An isoleucine on a strand of the target, a DUF1330 domain-containing protein from Pseudomonadota, offered a hydrophobic foothold beside an arginine and an aspartate. Loops bearing prolines and threonines extended the site, which a helical minibinder of 93 residues was modelled to cover.

Target sequence: MSTYLINHLRIPGDVPNLSALDYLDQVEATVAPYGGKWLAMGPATVTEGTWPGAVVLMEFPSREQADNWYNSAAYQKILPLRVNSAISDIVLIDELPEGFTVKAYAADVRRQITGG

Starting binder sequence: MPPPYRRILRDAARSARDIIERYRDKGGKNPDLYYQVVLDIFKEAFKQFLRVFRAAGGDPADDDDLREFRRRAKRLERKHARAFLREARRLRQ

Predicted structure:
Amino acid sequence: MSTYLINHLRIPGDVPNLSALDYLDQVEATVAPYGGKWLAMGPATVTEGTWPGAVVLMEFPSREQADNWYNSAAYQKILPLRVNSAISDIVLIDELPEGFTVKAYAADVRRQITGG
Amino acid sequence: MPPPYRRILRDAARSARDIIERYRDKGGKNPDLYYQVVLDIFKEAFKQFLRVFRAAGGDPADDDDLREFRRRAKRLERKHARAFLREARRLRQ
């Protein structure tokens, strides 16, 4: 079951600096052994609330693979290039199971709070 | 000023405070990066405002809400920029 990685990426100005570009040159090689893929990357169009900067969306085959990538020696070696050139908040969220519906979720929650 | 525009400013101010708090928690590393992001938050808030304002039929050339939003956004930007600089000075000592 896939896991998605969401990076709320704030970079100063309109383009990455040289350190951020060095990171970008190297990061794909650190991700590939763990099966990660970029699904979306770019400035956010804010519909509601606040999202200064950009968003990066990635997919990994499992949460374990995403965790192993992030903690890998190869990634940790280049991590300072990103941390010193951008402010990130990074989270993981698992793919929904087969058969999930928002309506069924809401019904389950309603049962919980009404003592069903 | 209508609630959607006020919410944009409120959320921008919270984001700026969160960035300043993170800077403090990181021990004052990379001050230029954090400072510029604080400023960019208010630039992005203004872009969001314009998109919402135009979708509601507003005309940027002739509107009291735009003038008020610009004024308040600049005031908040200055406030949070000064707050950042105070933290940066404090952490150097």

All structures and outcomes here came from computation, and none was measured in an experiment.

Initially, binder Ile19, Arg22, Leu33, Tyr34 and Val37 surrounded that isoleucine, target Ile87. The binder's second helix ran from target Pro12 past Pro52 to Thr45. Each trial mutated the baseline, meaning the best design so far, and only mutations from an improved design were carried forward.

In trial 1, Leu33Met gave a predicted gain. Leucine, in the binder's second helix, had rested against target Pro12, Ser85, Ala86 and Ile87, and methionine kept all but Ile87 in this model. Its flexible, unbranched chain may have fitted the patch more comfortably. Met33 entered the baseline.

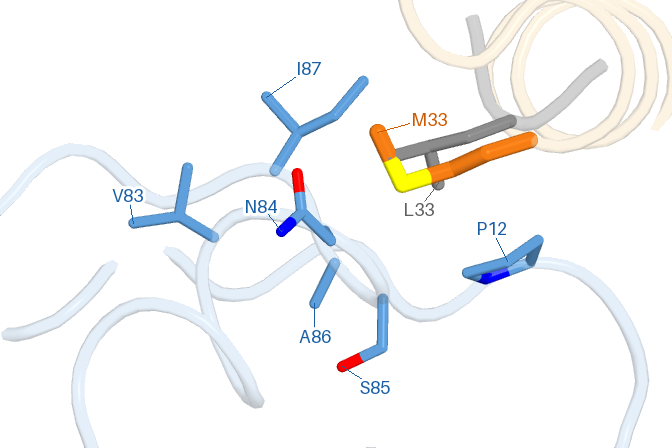
Leu33Met, with the old side chain in gray, the new one in orange and target residues, including Pro12, Ser85, Ala86 and Ile87, in blue. Each close-up shows one of several predicted models, with close polar atoms joined by dashes; some don't hold up in repeat predictions, and the text doesn't count them.

Trial 2, Ile41Thr + Phe46Met, was predicted to impair binding. Threonine gave up the isoleucine's packing on target Pro52, while binder position 46 had no lasting target contact in either form. Elsewhere, binder Ser15 lost a hydrogen bond to target Thr50, and binder Ile19 reached target Arg10. Neither mutation could be blamed alone.

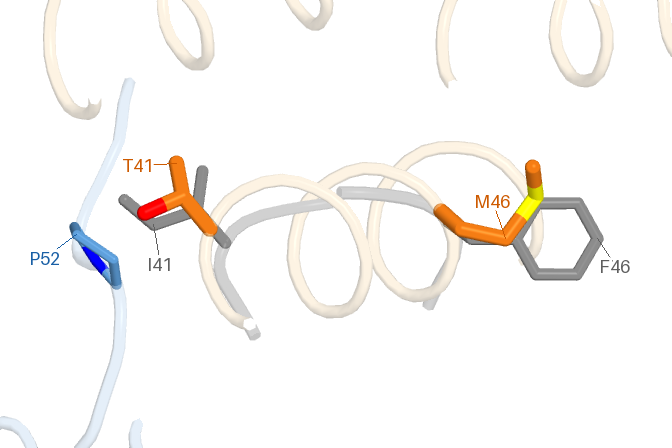
Ile41Thr + Phe46Met, shown with target Pro52.

Asp11Gly + Ser15Ile + Glu44Ala, in trial 3, left predicted binding about the same. Binder Ile15 replaced the serine's hydrogen bond with packing on target Thr50 and Pro52, and binder Ala44 also settled against that proline. Glycine, however, surrendered most of the aspartate's contact with target Thr50. These changes may have offset one another, and the baseline stayed.

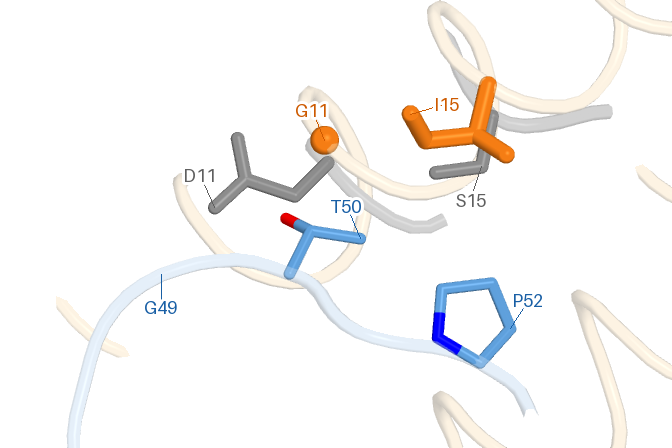
Ser15Ile + Asp11Gly near target Gly49, Thr50 and Pro52.

In trial 4, the calculation favored Ala12His + Ser15Ile + Glu44Ala. Binder Ile15 and Ala44 packed as in trial 3, and His12 now lay against target Thr50, with which alanine had made no steady contact. The comparison suggested that the larger histidine helped cover this loop, although the two trials also differed at position 11. All three mutations were kept.

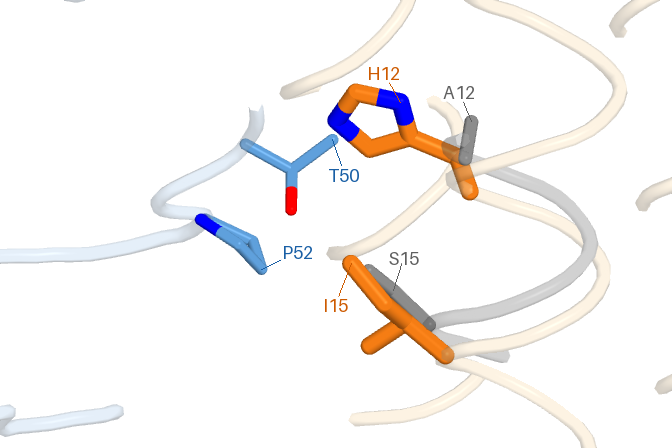
Ser15Ile + Ala12His beside target Thr50 and Pro52.

Trial 5, Asp11Gly + Arg14Ala, made no appreciable difference to the prediction. Glycine again only grazed target Thr50, and binder position 14 stayed off the interface. Binder His12 gained packing on target Pro52 while binder Arg22 lost it on target Ile87, possibly an even exchange.

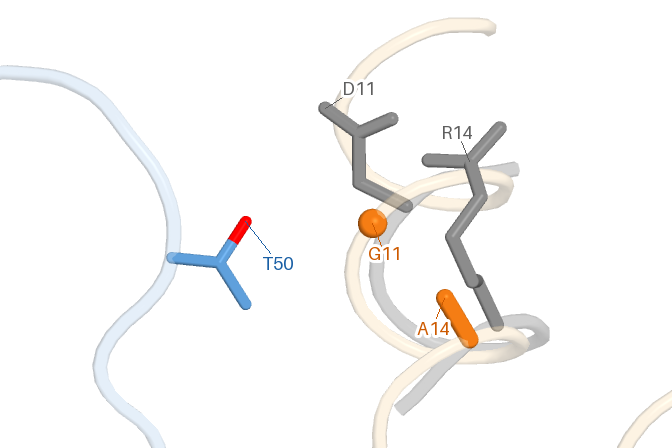
Asp11Gly + Arg14Ala, shown with target Thr50.

His12Arg + Gln36His + Asp40Lys produced a large predicted loss in trial 6. Binder Arg12 still touched target Thr50, and binder Lys40 preserved the hydrogen bond to the backbone of target Gly13, but binder His36 lost contact with that glycine. Removing the like-charge pairing of binder Asp40 and target Asp14 might have seemed helpful. Yet binder Ala44, Gln48 and Arg51 all lost packing farther along the helix, suggesting that the combination disturbed how it sat.

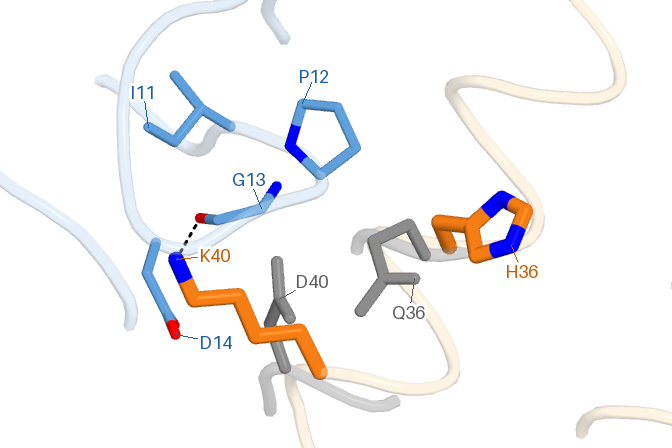
Asp40Lys + Gln36His beside target Ile11, Pro12, Gly13 and Asp14.

In trial 7, Glu21Arg + Asp63Ser + Glu77Lys was neutral in the calculation. None of these positions engaged the target before or after, which probably explains why a considerable shift toward positive charge mattered so little.

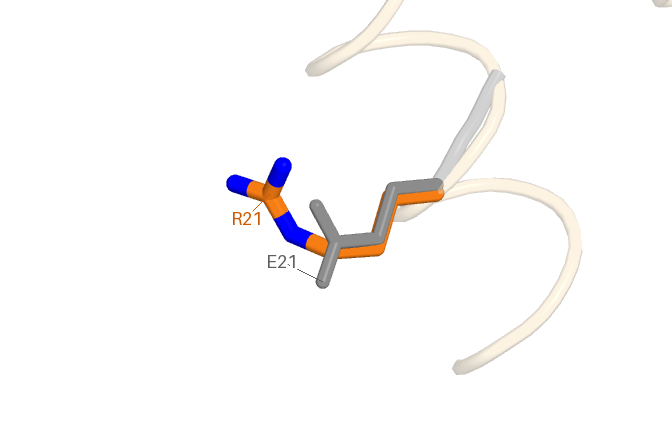
Glu21Arg, with no target residue near enough to be drawn.

Trial 8, Asp11Gly + Pro31Glu + Ile41Thr, was predicted to improve binding. Binder Gly11 and Thr41 only brushed target Thr50 and Pro52, where their predecessors had packed, and position 31 remained without a steady partner. Meanwhile, binder His12 reached target Pro52, and binder Asp40 no longer lay close to target Asp14. Both shifts had also occurred in neutral trial 5, so the contacts did not readily explain the gain. All three mutations joined the baseline, including Ile41Thr, which had belonged to a disfavored pair in trial 2.

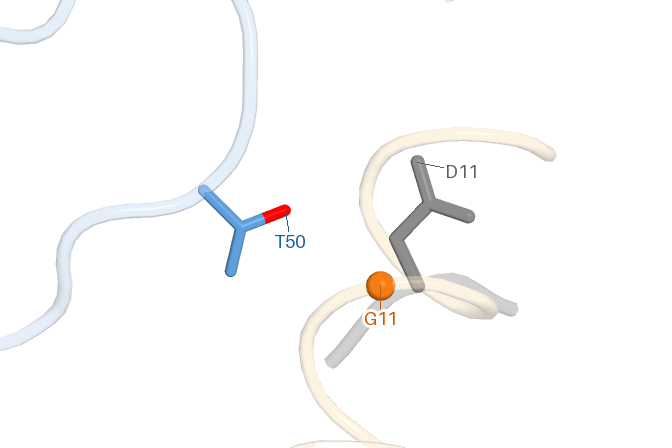
Asp11Gly beside target Thr50.

With Arg51Gln, trial 9 left predicted binding essentially unchanged. Glutamine lost the arginine's packing on target Thr45 but kept its hydrogen bond to the backbone of target Val46, so that packing appeared dispensable. The baseline retained Arg51.

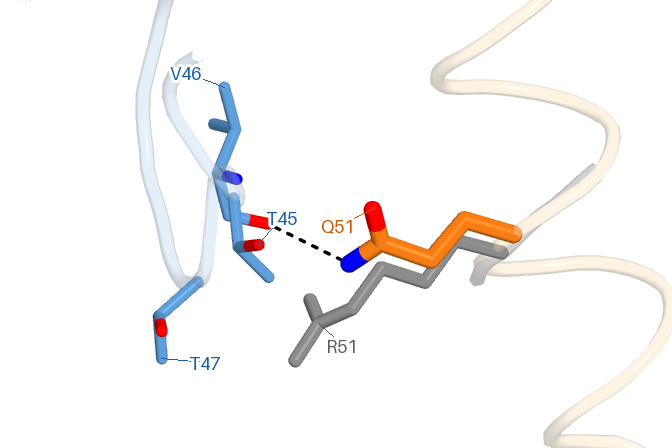
Arg51Gln near target Thr45, Val46 and Thr47.

Arg14Ala + Lys26Asn brought a predicted gain in trial 10. Neither position in the binder's first helix held a target contact before or after, so direct interactions offered no explanation. Reduced positive charge or an effect on the binder's own fold may have contributed. Both mutations were carried forward.

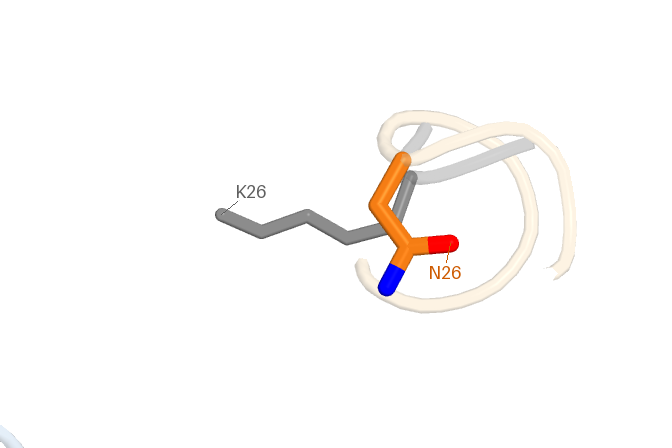
Lys26Asn, with no target residue within drawing range.

In trial 11, Gln48Tyr was disfavored by the calculation. Tyrosine still lay against target Val46 but lacked the glutamine's hydrogen bond to the backbone of target Gly49. The flexible amide probably reached a partner that a hydroxyl on a rigid ring could not.

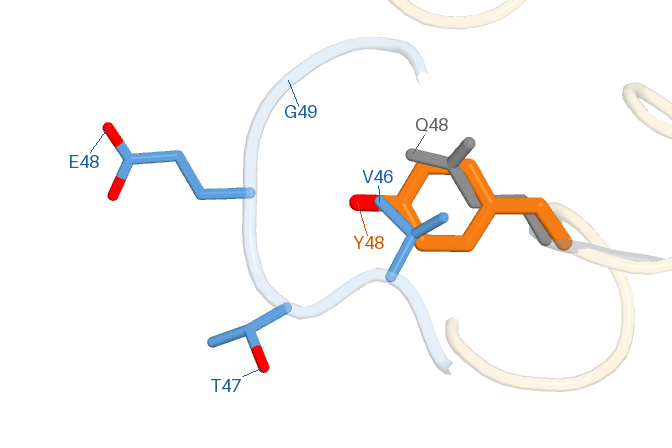
Gln48Tyr alongside target Val46, Thr47, Glu48 and Gly49.

Trial 12, Asn30Gln, resulted in a predicted loss. From this binder loop position, both amides packed against target Asn84 and hydrogen bonded to it, and binder Val37 even gained contact with target Arg10. The contacts did not account for the loss, though the extra methylene may have made the geometry less favorable.

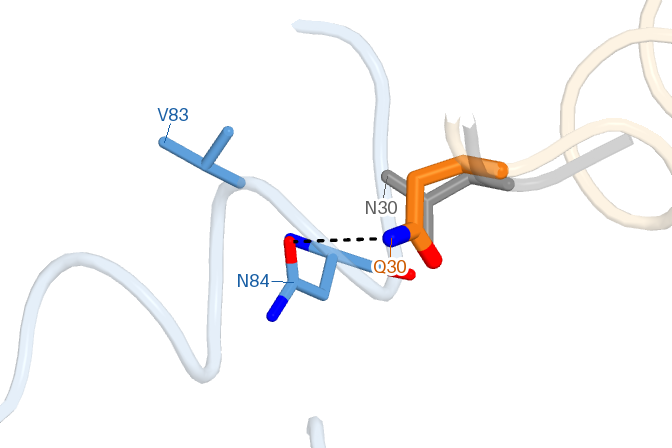
Asn30Gln beside target Val83 and Asn84.

His12Ala + Ile15His + Arg72Glu, in trial 13, was predicted to impair binding. Binder His12 and Ile15 had each covered target Thr50 and Pro52. Alanine scarcely reached the threonine, and binder His15 left it, keeping the proline contact and hydrogen bonding to target Arg10. Binder position 72 lay off the interface. Thinner coverage of the loop was a plausible cause, although no mutation was isolated.

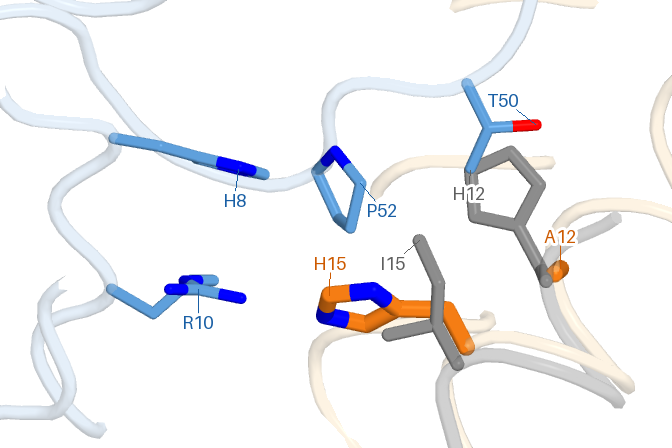
Ile15His + His12Ala with target His8, Arg10, Thr50 and Pro52.

In trial 14, the calculation strongly disfavored Arg22His + Asn30Leu. Arginine had formed a salt bridge with target Asp89, despite the nearby positive charge of target Arg10, whereas histidine made no lasting contact. Leucine still touched target Asn84, but its side chain could not hydrogen bond. Binder Ile19 also slipped off target Ile87, so polar and hydrophobic losses may both have counted.

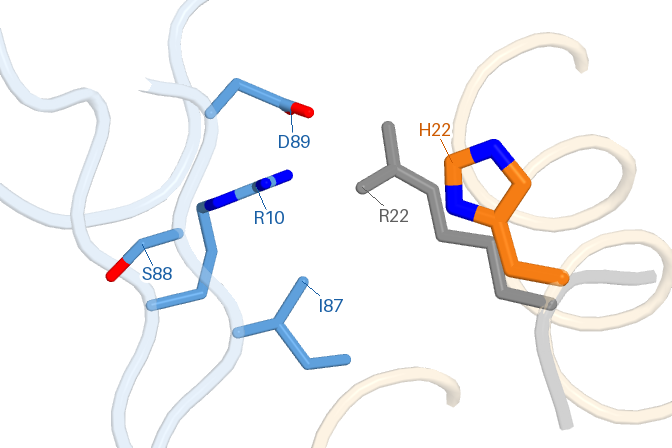
Arg22His near target Arg10, Ile87, Ser88 and Asp89.

Trial 15, Ile19Phe + Met33Phe, gave a large predicted loss. In the baseline, both original side chains contacted target Ile87, and the methionine also met target Pro12, Ser85 and Ala86. The mutant could not be placed reliably on the target, leaving its contacts unknown. Two bulky rings may have overcrowded the patch.

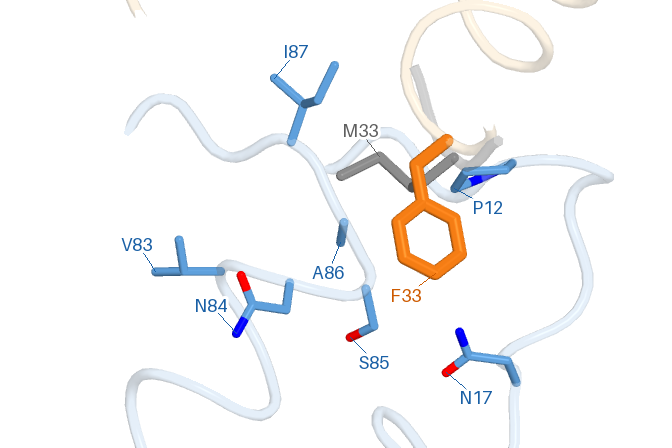
Met33Phe with target residues including Pro12, Ser85, Ala86 and Ile87.

Arg22Pro, in trial 16, was predicted to impair binding severely. The salt bridge to target Asp89 disappeared, and proline found no partner of its own. Together with trial 14, this pointed to the importance of the bridge, although proline lacks a backbone amide hydrogen and may also have distorted the binder's first helix.

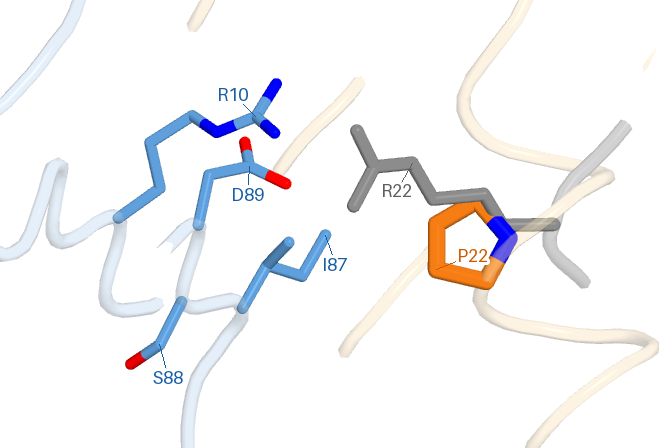
Arg22Pro near target Arg10, Ile87, Ser88 and Asp89.

In trial 17, Met33Leu + Ala44Ile led to a large predicted loss. Leucine touched the same target residues as methionine, and isoleucine met target Pro52 as alanine had, so the contacts alone gave no reason. Reversing the first trial probably cost something, and the branched isoleucine may have been too bulky against the proline.

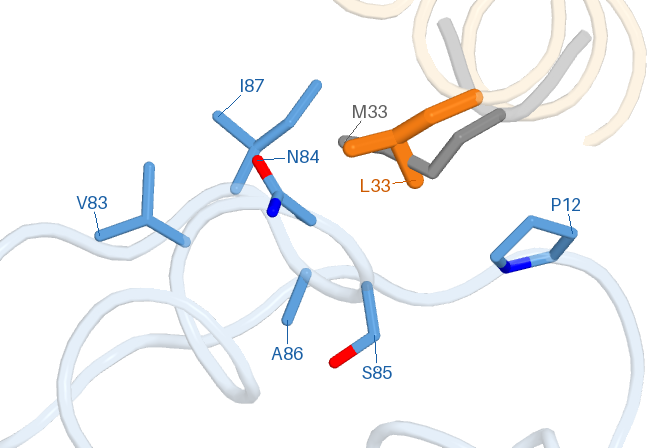
Met33Leu with target residues including Pro12, Ser85, Ala86 and Ile87.

The best design was the baseline established in trial 10, which had a confidently modelled interface and a large predicted gain over the start. It carried Asp11Gly + Ala12His + Arg14Ala + Ser15Ile + Lys26Asn + Pro31Glu + Leu33Met + Ile41Thr + Glu44Ala.

Final binder sequence: MPPPYRRILRGHAAIARDIIERYRDNGGKNEDMYYQVVLDTFKAAFKQFLRVFRAAGGDPADDDDLREFRRRAKRLERKHARAFLREARRLRQ

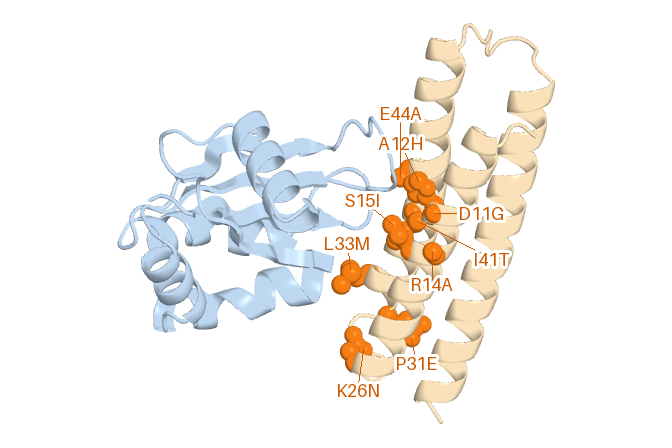
The whole final complex, with the target in pale blue, the binder in pale orange and side chains that differ from the start as orange spheres.

Overall, the predictions favored a binder that covered two patches with closely fitting side chains. Binder Ile19, Met33, Tyr34, Gln36 and Val37 covered the region of target Ile87 and Pro12, with methionine preferred over leucine at position 33. Binder His12, Ile15 and the small Ala44, favored as a group, covered the loop holding target Thr50 and Pro52.

Around these patches, the calculation favored polar side chains of suitable reach: binder Arg22 for target Asp89, binder Asn30 for target Asn84, and binder Gln48 for the backbone of target Gly49. Binder Asp40 and Arg51 also hydrogen bonded to the target backbone, with glutamine tolerated at position 51. The substitutions to avoid, according to the predictions, were proline at binder position 22, glutamine at 30 and tyrosine at 48. Paired phenylalanines at 19 and 33, isoleucine at 44, histidine at 22 and charge reversal at 40 also warranted caution, although each was disfavored only in combination.